# Reshaping a minibinder for a nucleotidyl transferase domain

The surface this binder covers has a largely hydrophobic helix with acidic residues along it, a neighboring strand, and flanking loops. It belongs to a polymerase nucleotidyl transferase domain-containing protein from Microbacteriaceae.

Target: MSEVIPVGEARAALTTTLRGFRSEPEDAEPVVIGSHRRPEAVLLPYAQYRALVDGRDDETADGSVQHLLPELRRLGGVIASLGRANHVADIRVFGSIARGDDHEASDVDLLVTPDRDASLFDLAQFEIDLEQLLGRPVDVVSARGLDPARDAAILAEATTL

Starting binder, 92 residues: MRRLRRAMRDYLEARRRGEPTDKPAARFLRALIEALDEEIPRDPGVVKEILRGAVKPLGYPVPESSDEELREKYELVRRYLERKARRYERAA

All structures and binding outcomes here are computed, not measured. Each variant is made from, and compared with, the working design, the best so far. Residues are the binder's unless labelled as the target's.

## Leu76→Ala and Tyr88→Leu

Do these swaps gain affinity? No, predicted affinity falls sharply.

Leu76, on helix 4, rests against target Ala124, Gln125 and Ile128, while Tyr88, further along, grazes target Gly145. Alanine may leave a gap, but the variant has no reliable modelled placement, and neither swap is isolated.

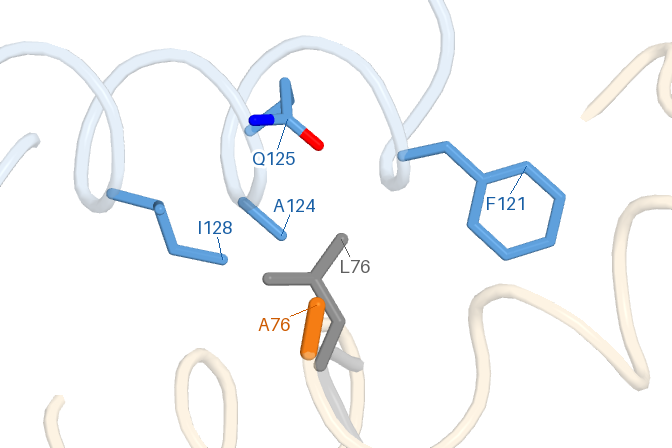
Leu76→Ala beside target Phe121, Ala124, Gln125 and Ile128, with the old side chain gray, the new one orange and target residues blue. These views use one predicted model apiece and draw its polar contacts as dashes; the discussion ignores those that don't recur across predictions.

## Leu76→Phe and Arg83→Ile

Plainly, does this pair help or harm binding? It harms predicted binding greatly.

Arg83, on helix 4, forms salt bridges with target Glu127 and Glu131. Isoleucine cannot replace them, and phenylalanine may crowd Leu76's site. With the new placement uncertain, both explanations are inferences.

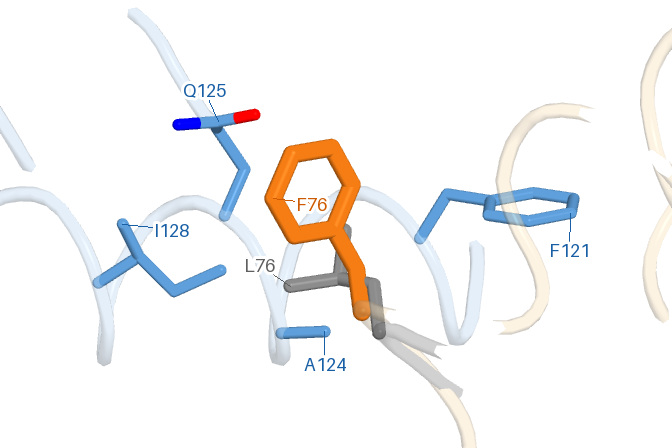
Leu76→Phe near target Ala124, Gln125 and Ile128.

## Leu76→Arg and Tyr88→Leu

Is this variant an upgrade? No, it is a large predicted downgrade.

No dependable complex emerges. Arginine would bring charge to the nonpolar patch around target Ala124 and Ile128, though losing the ring at position 88 could also matter.

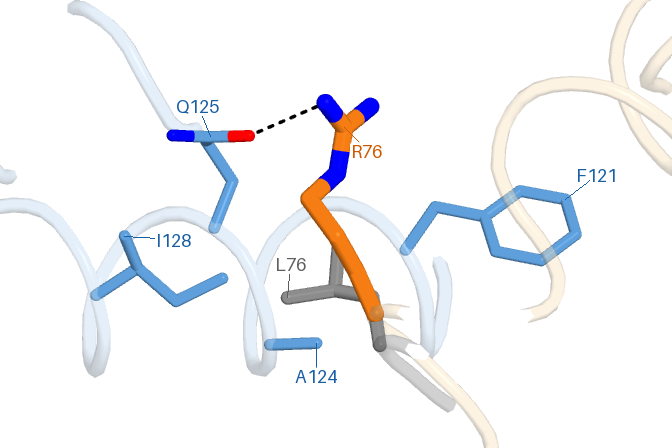
Leu76→Arg near target Ala124, Gln125 and Ile128.

## Leu58→Ser and Leu70→Tyr

Would you expect these swaps to loosen the binder's hold? Yes, the modelled hold loosens greatly.

Leu58, on helix 3, skims target Gly145, and Leu70, on helix 4, leans on target Phe121. Serine offers less nonpolar surface and tyrosine may be too bulky, but the new contacts cannot be established.

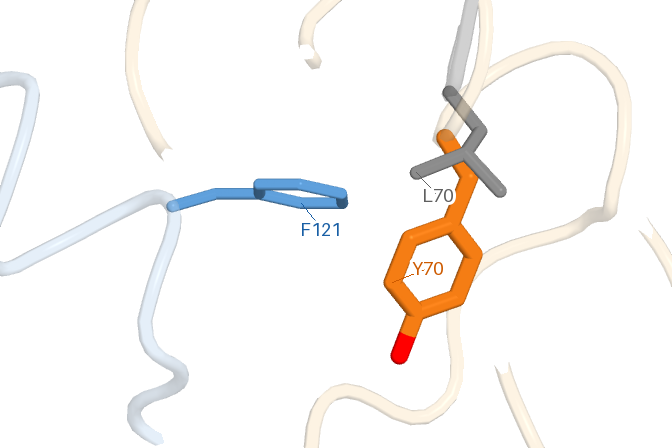
Leu70→Tyr beside target Phe121.

## Val55→Tyr and Val77→Met

Does this pair raise affinity? No, it reduces predicted affinity.

Val55, on helix 3, just reaches target Leu120, while Val77, on helix 4, nestles against target Leu120 and Phe121. Larger side chains may overfill this junction, although the variant's position is unresolved.

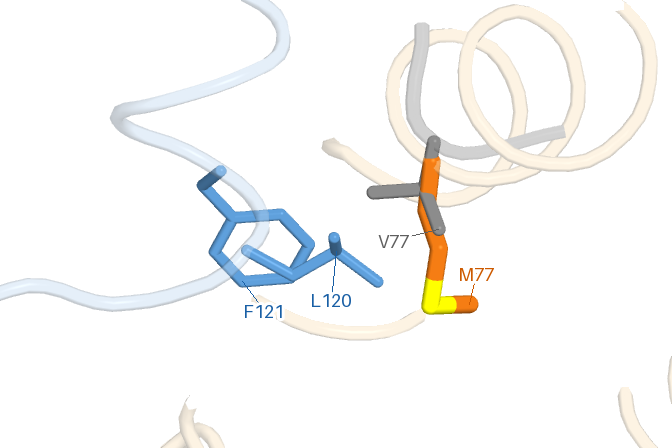
Val77→Met beside target Leu120 and Phe121.

## Leu70→Ile and Leu76→Arg

Do these swaps help or harm? They harm computed binding.

Isoleucine changes the branching beside target Phe121, and arginine again replaces a hydrophobic contact with a charged group. The latter seems the harsher change, but no trustworthy complex shows this.

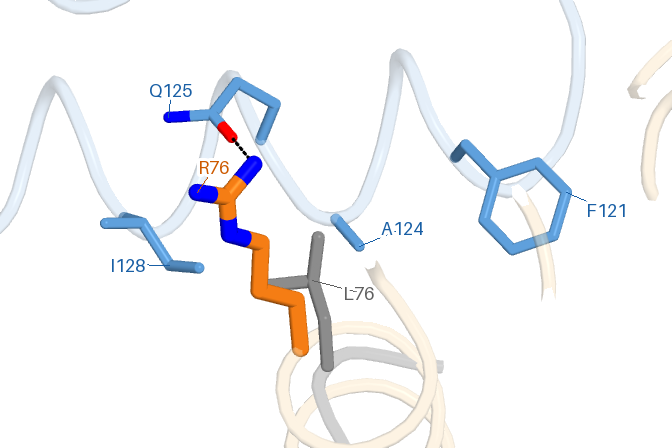
Leu76→Arg with target Phe121, Ala124, Gln125 and Ile128.

## Val62→Pro and Tyr88→Phe

Is this pair an upgrade? Yes, a large predicted upgrade, and both swaps enter the working design.

In the loop before helix 4, Val62 only brushes target Ala118 and Ser119, whereas Pro62 makes a backbone-to-backbone hydrogen bond with target Leu120. Proline's ring restricts the backbone and may hold its carbonyl ready for that bond. Position 88 loses its hydroxyl and shifts its faint contact from target Gly145 to Arg150.

Elsewhere, Gly59's backbone gains a hydrogen bond to target Ser142, Tyr60 settles against that serine, and Arg90 forms a salt bridge with target Asp107. Glu69 leaves target Phe121. A better-organized loop is a plausible explanation, but the credit belongs to the pair.

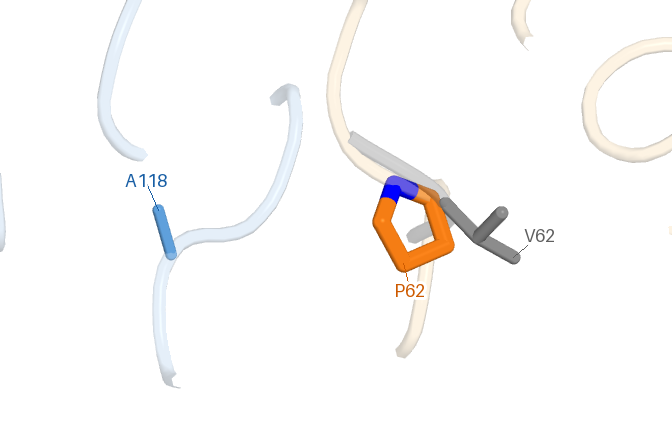
Val62→Pro beside target Ala118.

## Tyr60→Asn and Pro63→Leu

Should these swaps loosen the hold? Yes, the predicted hold is far weaker.

In the loop, Tyr60 lies against target Leu123 and Ser142, and Pro63 lightly meets target Leu120 and Phe121. Small, polar asparagine probably cannot replace the ring's broad surface, though the variant cannot be placed reliably.

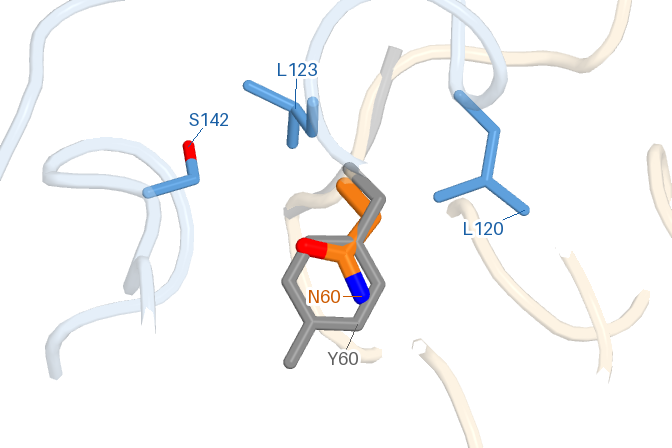
Tyr60→Asn near target Leu120, Leu123 and Ser142.

## Ser65→Ala and Glu72→Arg

Are these gain-of-affinity swaps? No, predicted affinity is about the same, so the working design stays.

Loop position 65 contacts target Phe121 as either serine or alanine, suggesting that the hydroxyl is dispensable. Position 72, on helix 4, finds no lasting partner with either charge. Arg87 loses its contact with target Phe94 and its salt bridge to target Asp109, without evident net cost.

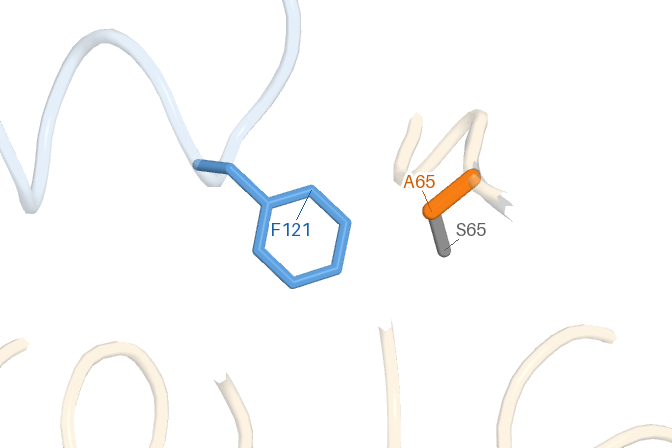
Ser65→Ala beside target Phe121.

## Leu70→Arg and Leu76→Arg

Put simply, do two arginines help or harm? They severely harm modelled binding.

The leucines cover target Phe121, Ala124 and Ile128. Burying charges against these nonpolar groups would probably be costly, and no convincing bound arrangement appears.

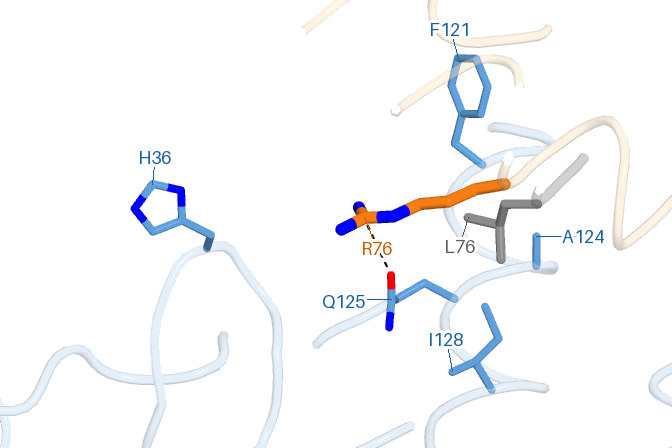
Leu76→Arg with target His36, Phe121, Ala124, Gln125 and Ile128.

## Thr21→Asp and Leu58→Ile

Do these swaps make an upgrade? No, a predicted downgrade.

On helix 2, Thr21 hydrogen-bonds to target Arg150, and Asp21 turns this into a salt bridge. However, Arg15 now sits close to that same target arginine, and repulsion may offset the gain. Ile58 remains marginal, near target Arg144 and Gly145, and its branching may suit helix 3 less well. A new salt bridge does not guarantee a better design.

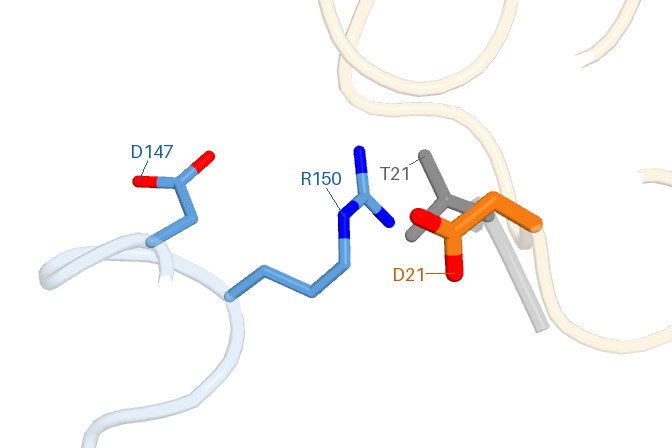
Thr21→Asp near target Asp147 and Arg150.

## Pro61→Ala and Val77→Tyr

Would you expect a looser hold from this pair? Yes, the computed hold is much looser.

The loop's Pro61 fits among target Pro114, Ala118, Ser119 and Leu123. Alanine may underfill that site, while tyrosine may crowd Val77's place against target Leu120 and Phe121. The resulting geometry is too uncertain to tell.

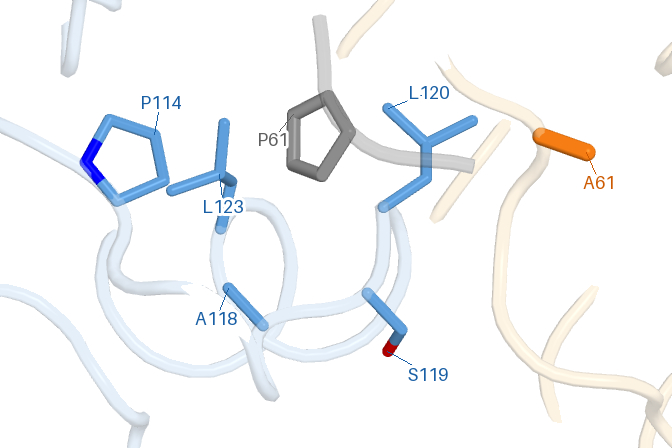
Pro61→Ala, overlaid on the earlier design's pose, among target Pro114, Ala118, Ser119, Leu120 and Leu123.

## Gly59→Glu and Glu64→Phe

Does this variant gain affinity? No, predicted affinity drops steeply.

Gly59's backbone bonds to target Ser142, while Glu64 hardly reaches target Ser119 and Phe121. Glycine may permit a loop shape that glutamate disfavors, but there is no reliable complex, and Phe64 may share the blame.

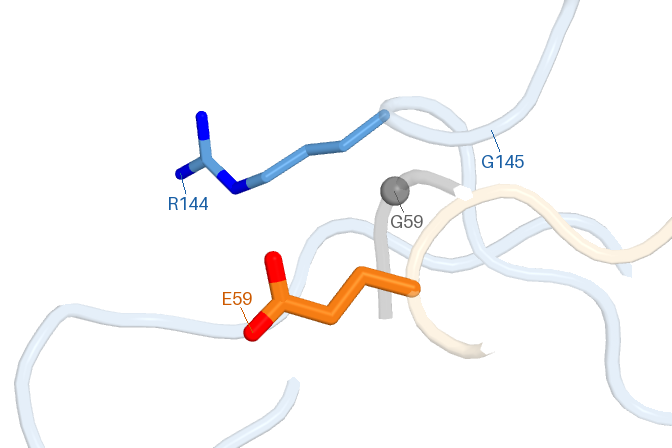
Gly59→Glu, overlaid on the earlier design's pose, near target Arg144 and Gly145.

## Pro63→Leu and Ser65→Ala

Does this combination help or harm? It helps predicted binding, and both swaps join the working design.

Where Pro63 only skims target Leu120 and Phe121, the longer Leu63 presses against both. Ala65 keeps its contact with target Phe121, which Glu69 regains and Leu70 loses.

Fuller hydrophobic coverage may explain the gain, although neither swap is tested alone. Leu63 also appears in the much poorer Asn60 variant, which points toward Tyr60→Asn as the trouble there.

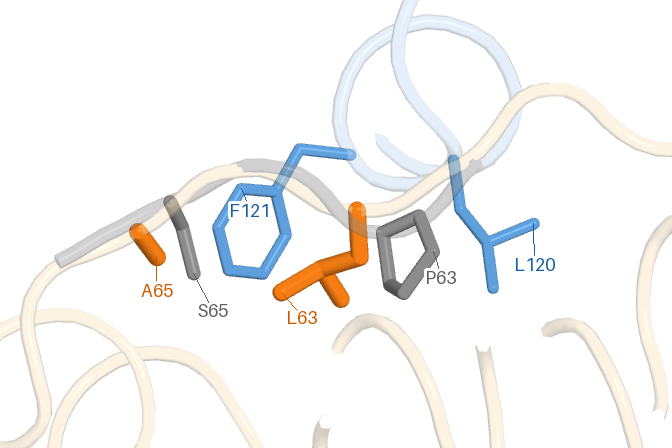
Pro63→Leu and Ser65→Ala beside target Leu120 and Phe121.

## Leu58→Tyr and Arg83→Leu

Is this combination an upgrade? No, it is a major predicted downgrade.

Arg83 forms salt bridges with target Glu127 and Glu131, hydrogen-bonds to target Val138's backbone and lies against target Asp139. Leu83 manages only glancing contacts. Pro62's hydrogen bond and Leu63's contact with target Leu120 also disappear, as does Arg87's contact with target Val141.

Tyr58 gains a backbone-to-backbone hydrogen bond with target Gly145, and Lys84 gains a hydrogen bond to target Val140's backbone. These apparently cannot compensate for the lost charge pairing and weaker loop contacts.

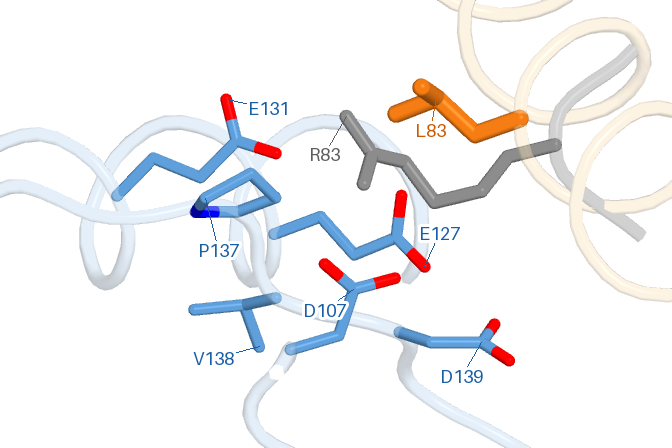
Arg83→Leu near target Glu127, Glu131, Val138 and Asp139.

## What this target wants

The best design carries Val62→Pro, Pro63→Leu, Ser65→Ala and Tyr88→Phe. It is predicted to bind far better than the start, with a confidently modelled interface.

Final binder: MRRLRRAMRDYLEARRRGEPTDKPAARFLRALIEALDEEIPRDPGVVKEILRGAVKPLGYPPLEASDEELREKYELVRRYLERKARRFERAA

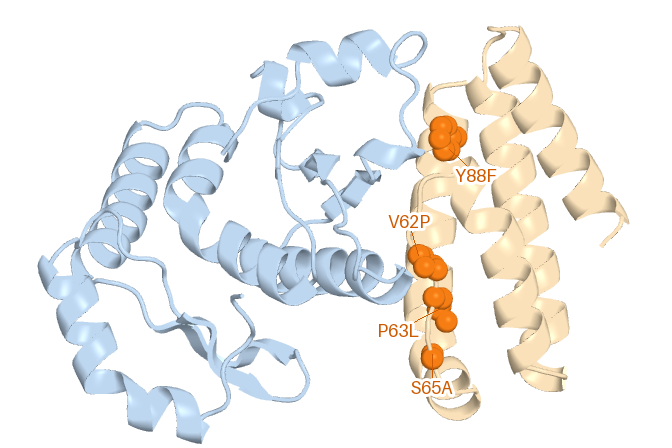
The final complex, with the target pale blue, the binder pale orange and side chains that differ from the start as orange spheres.

The predictions favor snug nonpolar coverage of the target helix: Leu63 and Val77 at target Leu120 and Phe121, Leu76 at target Ala124 and Ile128, and a small residue at position 65. Tyr80, never varied, lies along this helix and hydrogen-bonds to target Val140's backbone.

In the loop, they favor flexible Gly59, aromatic Tyr60, and rigid Pro61 and Pro62. Along helix 4, they favor positive charge, especially Arg83 facing target Glu127 and Glu131. The unvaried Arg79, Lys84, Arg87 and Arg90 extend that network across those glutamates and target Asp139 and Asp107.

Because the swaps come in pairs, single-position lessons remain inferences. Even so, the predictions argue against charging or resizing Leu76, enlarging Val77, replacing residues 59 to 61, bringing positive charge near target Arg150, and removing the charge at position 83.